User: The target is a DUF4325 domain-containing protein from Gammaproteobacteria, and the binder is a nanobody.

Target: MNSHKTIPVTTEFHPRPKGRYAKDAPGCEKSSGEVFRKQCLVPALREFDSVLVDLTGYNRYGRSFLDEAFGGLISREHFTKAELDKKLTVKHDDVESFISIINERIISAEENRLKE

Starting design: QVQLQESGGGLVQPGGSLRLSCAASGLTIRDFDMGWFRQAPGKEREFVAMISRSGRSTDYADSVKGRFTISRDNGKNTVYLQMDSLKPEDTAVYYCAAKSGVSTRYRDPDTYFSWGQGTQVTVSS

Predicted starting complex, target first:
């Protein structure tokens, strides 16, 4: 089955994502990496064979947001890097370094998982 | 649903050329690295070529380097494999595939999430 979903983050989740956890500050219950992971990423990854996360439209994603959203797929949701390698694609038309940060966080989370 | 459709295979004499095409639907190839693999009877599927989603990076198996050229046309949502100086050992079914963008293991078939049905290439006198 070759099902595919695109998640345009700034229009389907939040125009200015911010924070690591829902409880970090007012507004983070709608904008944080934890919330994005739980509400958008995990359901899509479970339902579709391929998921493209499009970060375009916002240039100020924090490392804590990206780590909790994407590294958290492994550390919190127990996906493996092998599964994500097969299912997850990320893009940002303007800022390539966000992709590098996300890959770094996924690799770090997988290394920690393998130490268990 | 994602579909990748290869075409352009056939019978060709040694030293000849063929151009394979891979038309995609249900997927915008601009956003994905794309690759070609091949499988000869009784052998495992092997990596042939990859082109990055930006088009700025390519990779080739040693056995085809200098003879094969991968390219993409995002406007037609199509990937190509130009095959020159064909040899009998190039005989195989050739598969187009789309790859997850977070992995750097571009030669590993397990990182490719969608595959075409394949097109037969036969290099014989």
């Amino acid at each position: 089955m070759n099902s595919h979903k695109t998640i345009p983050v700034t229009t389907e989740f939040h125009p200015r994502p911010k924070g690591r956890y829902a409880k970090d500050a007012p507004g983070c219950e709608k904008s944080s990496g934890e919330v994005f992971r739980k509400q958008c990423l995990v359901p899509a990854l479970r339902e579709f064979d391929s998921v493209l996360v499009d970060l375009t439209g916002y240039n100020r994603y924090g490392r804590s947001f990206l780590d909790e959203a994407f590294g958290g797929l492994i550390s919190r949701e127990h996906f493996t890097k092998a599964e994500l390698d097969k299912k997850l694609t990320v893009k940002h038309d303007d800022v390539e370094s966000f992709i590098s940060i996300i890959n770094e966080r996924i690799i770090s989370a997988e290394e920690n998982r393998l130490k268990e | 649903q994602v579909q990748l459709q290869e075409s352009g295979g056939g019978l060709v004499q040694p030293g000849g050329s063929l151009r394979l095409s891979c038309a995609a639907s249900g997927l915008t190839i601009r956003d994905f690295d794309m690759g070609w693999f091949r499988q000869a009877p009784g052998k495992e599927r092997e990596f042939v070529a990859m082109i990055s989603r930006s088009g700025r990076s390519t990779d080739y198996a040693d056995s085809v380097k200098g003879r094969f050229t991968i390219s993409r046309d995002n406007g037609k949502n199509t990937v190509y494999l130009q095959m020159d100086s064909l040899k009998p050992e190039d005989t195989a079914v050739y598969y187009c595939a789309a790859k997850s963008g977070v992995s750097t293991r571009y030669r590993d078939p397990d990182t490719y999430f969608s595959w075409g049905q394949g097109t037969q290439v036969t290099v014989s006198s």

How does this design sit on the target?

Expert: All structures here are modeled, and every verdict on binding is a prediction from them, not a measurement. Numbering runs sequentially along each chain, without an antibody scheme.

The nanobody lies across several target strands and a neighboring helix. Its framework Val2 makes a backbone hydrogen bond with target Asn2. In CDR1, Leu27 rests on target His4, Phe32 meets target Leu52 and Thr89, and Asp31 forms a salt bridge with target Lys91. Arg53 in CDR2 hydrogen-bonds to the backbone of target Val90. CDR3 runs along target Asp85 and Leu88 to Val90, with its Phe113 against target Ser50.

User: What does Gly101Asp do to the nanobody?

Expert: Predicted binding is much weaker. The backbone of Gly101 in CDR3 hydrogen-bonds to target Thr89, whereas the aspartate variant cannot be placed reliably. There may be too little room for a charged side chain so near the target strand.

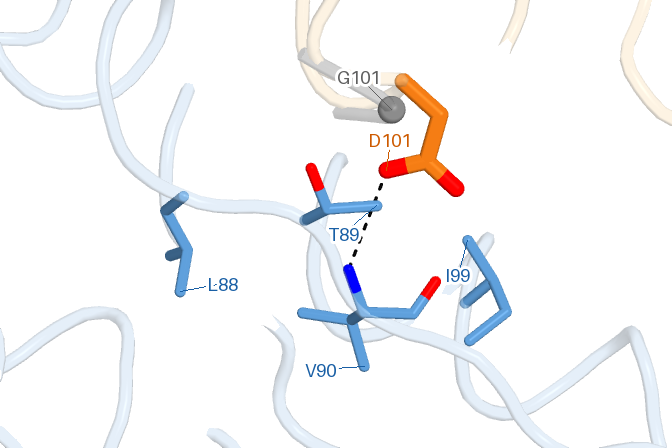
Gly101Asp near target Leu88, Thr89 and Val90, with the old side chain gray, the new one orange and target residues blue. Here and below, any dashes link polar atoms that lie close in one sampled model; the text goes by what most predictions agree on, which may be fewer bonds.

User: What about Gly101Thr/Phe113Ser?

Expert: This pair also makes predicted binding much weaker. The original residues contact target Thr89 and Ser50, and the variant has no dependable pose. Branched threonine could crowd the strand, while serine gives up an aromatic surface, but their effects cannot be separated.

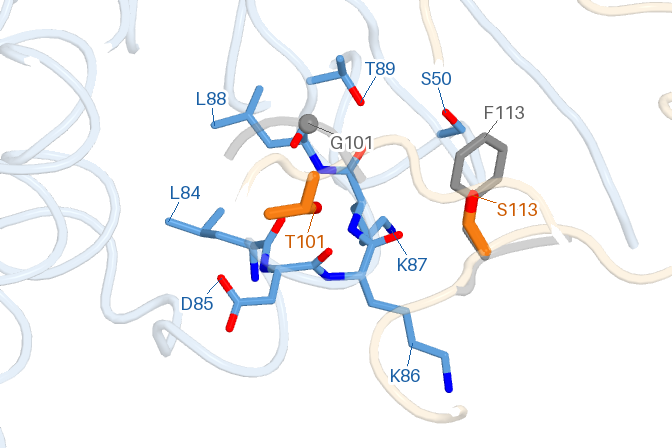
Gly101Thr/Phe113Ser laid onto the earlier pose, near target Ser50, Lys86 and Thr89.

User: And Gly26Arg/Asp110Ile?

Expert: Again, predicted binding is far weaker. Gly26 in CDR1 only grazes target His4, as Asp110 in CDR3 does target Lys86. Such light contacts do not explain why the variant's placement becomes uncertain, though altered loop shapes might.

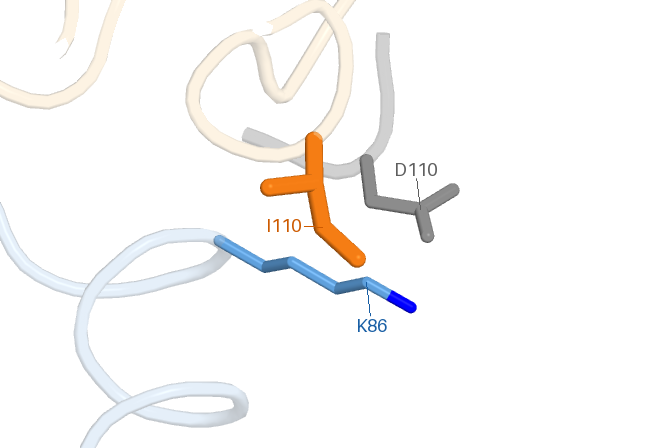
Asp110Ile beside target Lys86.

User: How does Arg53Gly fare?

Expert: It gives much weaker predicted binding, so the starting design stays. Glycine removes the side chain that reaches the backbone of target Val90, and no convincing pose emerges. The cause could be that bond, the missing bulk and charge, or a floppier CDR2.

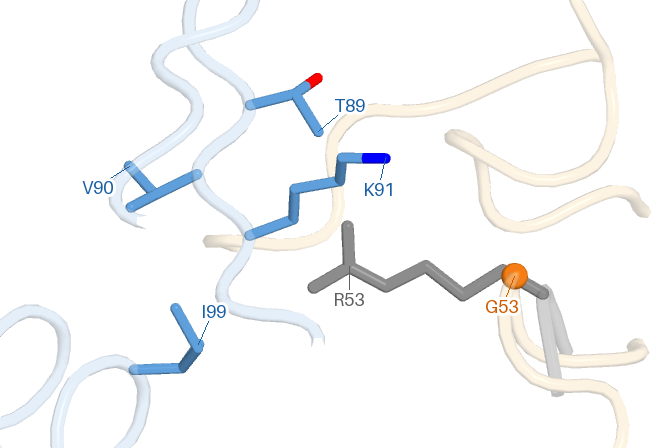
Arg53Gly near target Thr89, Val90 and Lys91.

User: What happens with Val102Phe?

Expert: Predicted binding is stronger, making this the best design so far. Valine at this CDR3 position touches target Leu88 and Val90. Phenylalanine keeps both and extends to target Thr89 and to Ile99, Ile102 and Asn103 on a helix. The larger ring probably fills a mostly hydrophobic space between strand and helix. The gain comes despite losses elsewhere, including the salt bridge from binder Arg105 to target Asp85 and a hydrogen bond from binder Gln1 to target Asn2.

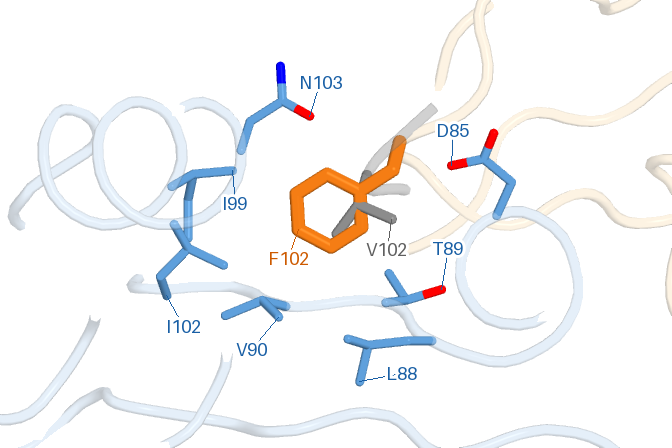
Val102Phe among target Leu88, Val90, Ile99, Ile102 and Asn103.

User: With Phe102 carried forward, what does Leu27Ile/Phe113Trp do?

Expert: The pair yields stronger predicted binding, and both swaps are kept. Ile27 rests on target His4 as leucine does. Phe113 by now touches target Ser50 and Lys86, and tryptophan keeps those while adding target His4. Its broader ring is a plausible source of the gain, but neither swap is tested alone.

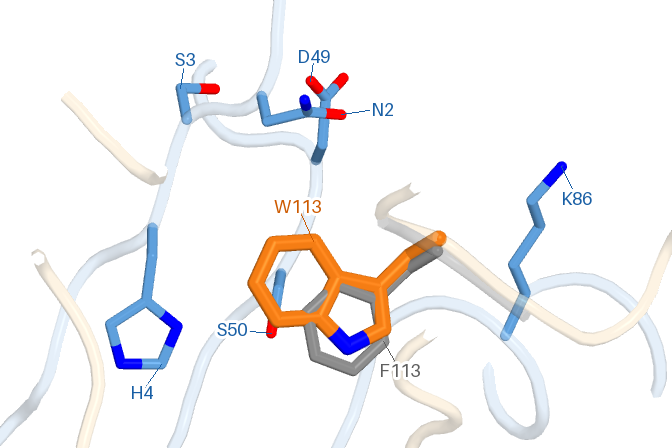
Phe113Trp near target His4, Ser50 and Lys86.

User: What about Ser103Lys/Ser114Pro?

Expert: Predicted binding becomes much weaker. These CDR3 serines contact target Asp85 and Asn2 respectively, and the variant lacks a trustworthy pose. Lysine might seem a natural partner for aspartate, but it is also long, and proline restricts the backbone. Either could be responsible.

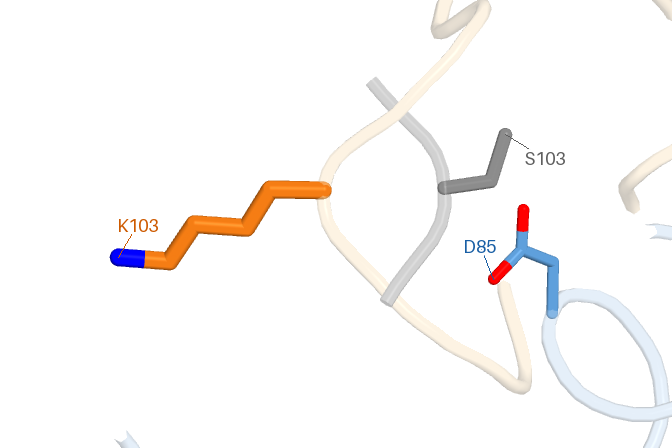
Ser103Lys laid onto the earlier pose, beside target Asp85.

User: And Ser103Gly alone?

Expert: Predicted binding is about the same, and Ser103 stays. Serine lies against target Asp85, while glycine only brushes it, and binder Trp113 gains a contact with target Asn2. The serine side chain therefore seems to contribute little.

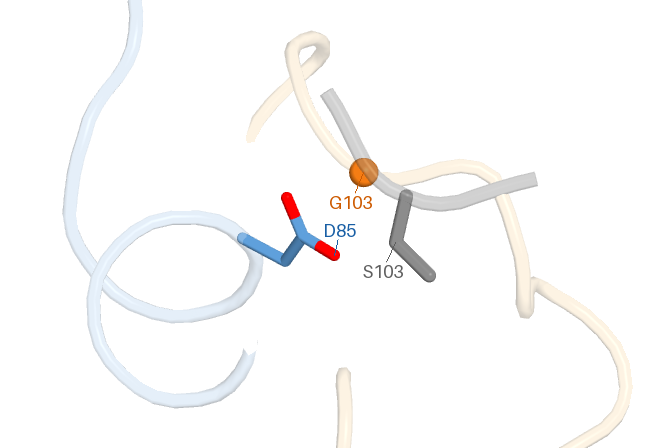
Ser103Gly beside target Asp85.

User: How does Phe32Leu/Ser103Arg compare?

Expert: Its predicted binding is far weaker. In the best design so far, Phe32 sits against target His4 and Thr89, and Ser103 against target Asp85. The variant cannot be positioned with confidence. Leucine may fail to replace the flat ring, arginine may be too bulky, or both.

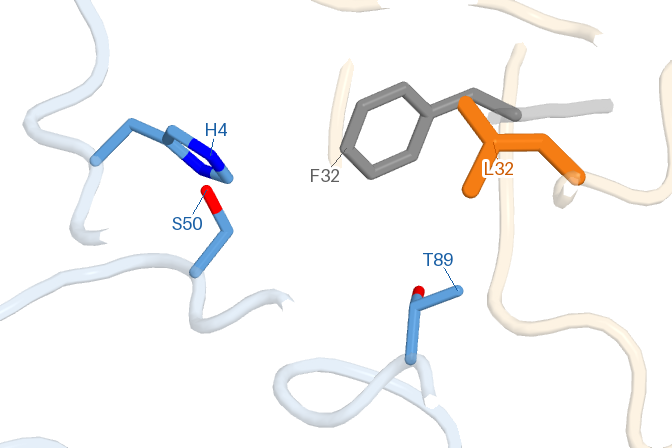
Phe32Leu near target His4, Ser50 and Thr89.

User: What does Asp33Glu do?

Expert: It leaves predicted binding weaker. Neither residue at this CDR1 position touches the target consistently, so the contacts do not explain the result. The charge is unchanged, and the extra length may disturb the nanobody's own loops.

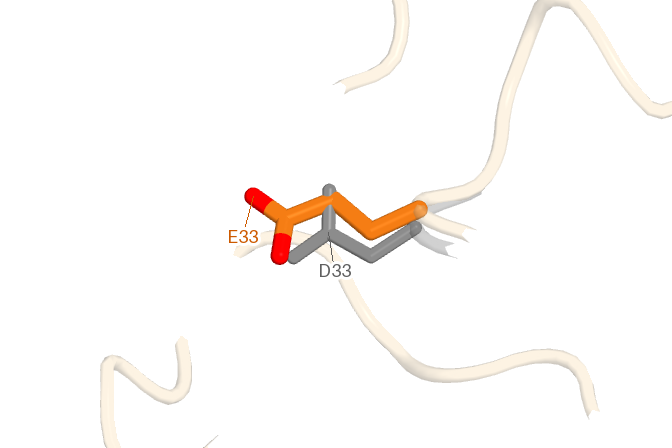
Asp33Glu, with no target residue close enough to be drawn.

User: And Asp31Asn/Arg53Tyr?

Expert: Much weaker predicted binding follows. Asn31 still touches target Leu52, but the neutral amide loses the contact and salt bridge with target Lys91. Tyr53 loses the hydrogen bond to target Val90 and finds no lasting partner. Binder Arg30 also ends up near the like-charged target Lys91, and binder Phe102 loses target Asn103. The lost charge pairing is a likely contributor, though this step does not isolate it.

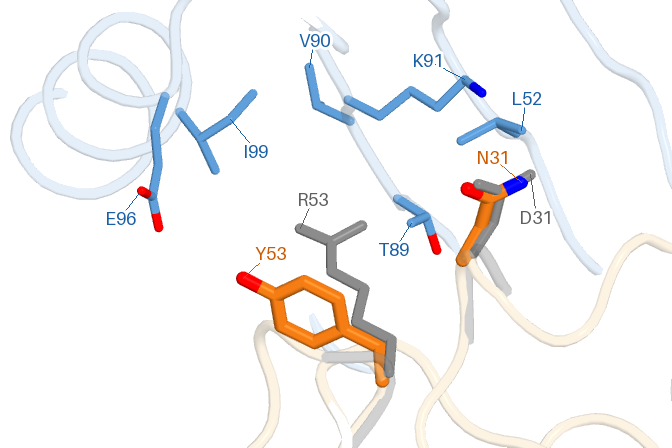
Asp31Asn/Arg53Tyr near target Leu52, Val90 and Lys91.

User: What about Ser100Glu?

Expert: Predicted binding is much weaker here too. Ser100 in CDR3 skims target Asp85, Lys86, Leu88 and Thr89, and with glutamate no reliable arrangement appears. A long acidic side chain may crowd this stretch or be repelled by target Asp85.

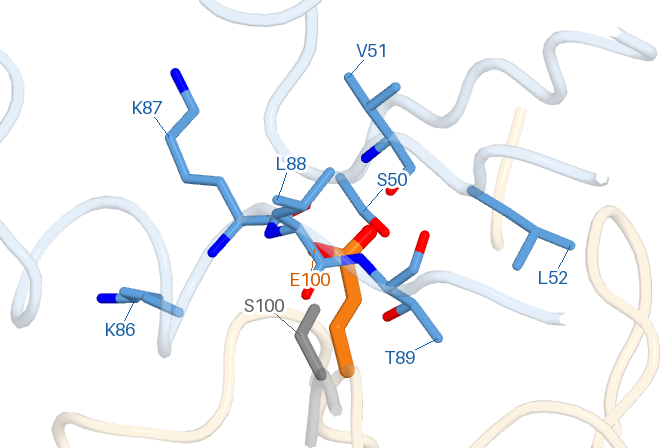
Ser100Glu laid onto the earlier pose, near target Lys86, Leu88 and Thr89.

User: How does Asp31Ser fare?

Expert: This single swap makes predicted binding far weaker. Serine keeps the contact with target Leu52 but loses target Lys91, salt bridge included. Asparagine shows the same pattern, which suggests that a negative charge reaching that lysine is what counts at binder position 31.

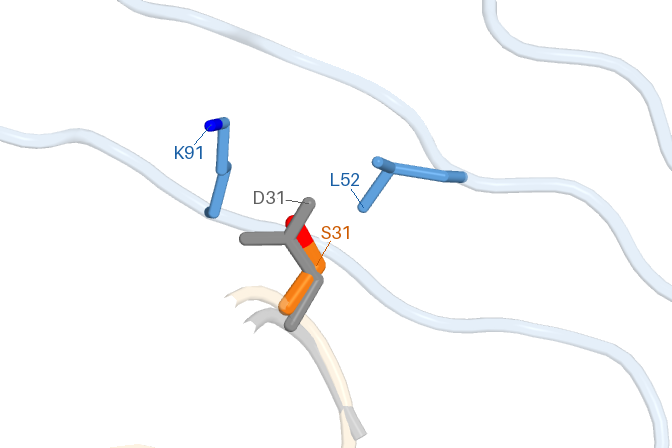
Asp31Ser beside target Leu52 and Lys91.

User: What happens with Phe32Ile/Ser103Ala?

Expert: The result is much weaker predicted binding. Ile32 loses the ring's contacts with target His4 and Thr89, while Ala103 still meets target Asp85, and binder Phe102 picks up target Thr89. Since glycine is tolerated at binder position 103, losing the Phe32 ring is the likelier cause, although that swap is not tested alone.

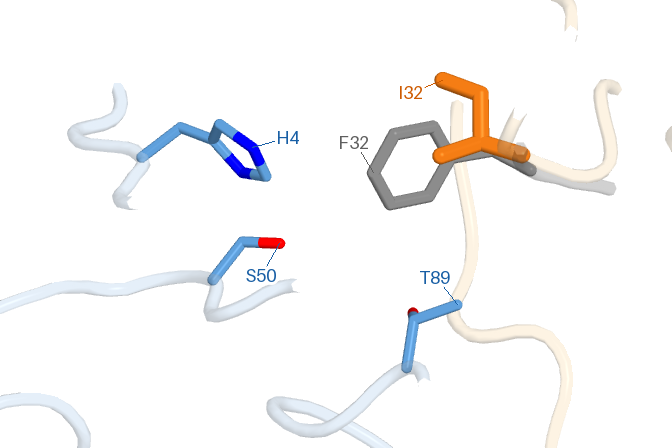
Phe32Ile near target His4, Ser50 and Thr89.

User: And Ser100Gly?

Expert: Predicted binding is stronger, and Gly100 joins the best design so far. Of serine's faint contacts, glycine retains only target Asp85 and Thr89. Binder Trp113 gains target Asn2, while binder Phe102 loses target Leu88 and binder Arg53 loses its bond to target Val90, so that bond appears dispensable here. The contacts do not readily explain the gain. Given the glutamate result, one inference is that a minimal, flexible residue lets CDR3 settle better against the strand.

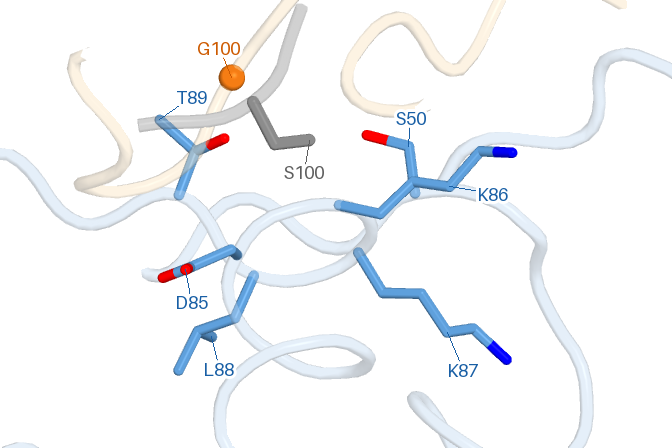
Ser100Gly near target Asp85, Lys86, Leu88 and Thr89.

User: What does Arg105Lys do?

Expert: Predicted binding is essentially unchanged, so Arg105 stays. By this step the CDR3 arginine has no persistent target contact, and neither does lysine. Exchanging one positive side chain for another probably matters little there.

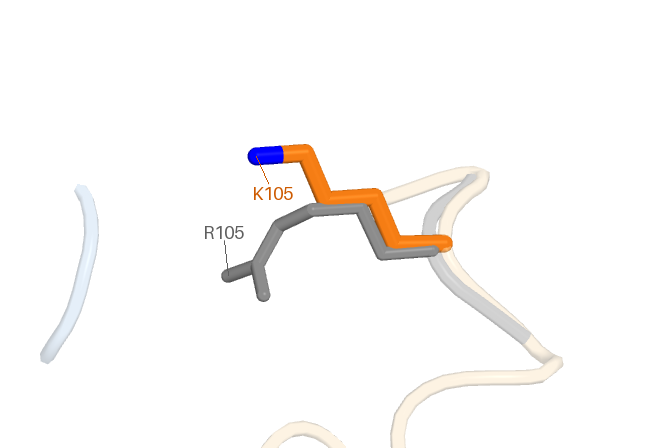
Arg105Lys, with no target residue close enough to be drawn.

User: Which design comes out best overall?

Expert: The one carrying Leu27Ile/Ser100Gly/Val102Phe/Phe113Trp. Its predicted binding is much stronger than the starting design's, and its interface is modeled with confidence.

Final design: QVQLQESGGGLVQPGGSLRLSCAASGITIRDFDMGWFRQAPGKEREFVAMISRSGRSTDYADSVKGRFTISRDNGKNTVYLQMDSLKPEDTAVYYCAAKGGFSTRYRDPDTYWSWGQGTQVTVSS

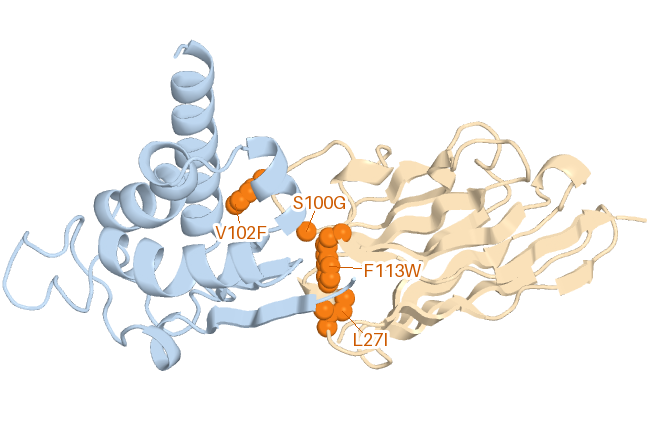
The whole final complex, with the target pale blue, the binder pale orange and side chains that differ from the start as orange spheres.

User: So what does this target want from a binder?

Expert: The predictions favor a large hydrophobic ring at binder position 102, where phenylalanine lies against target Val90, Ile99, Ile102, Asn103 and Ile106. They favor glycines just before it, at 100 and 101, with the Gly101 backbone hydrogen-bonding to target Leu88 and Thr89. In CDR1 they favor acidic Asp31 opposite target Lys91, and probably aromatic Phe32 against target His4.

Binder Ile27 and Trp113 are favored as a pair, the first on target His4 and the second on target Asn2, Ser50 and Lys86. Binder Val2 and Ser114 add hydrogen bonds to target Asn2. There is some freedom elsewhere in the binder, with glycine tolerated at 103 and lysine at 105.

The predictions argue against acidic side chains at binder positions 100 and 101, a neutral residue at 31 and, less directly, aliphatic replacements at 32. They also favor keeping binder Arg53 and Asp33, even though neither has a steady target contact in the final model.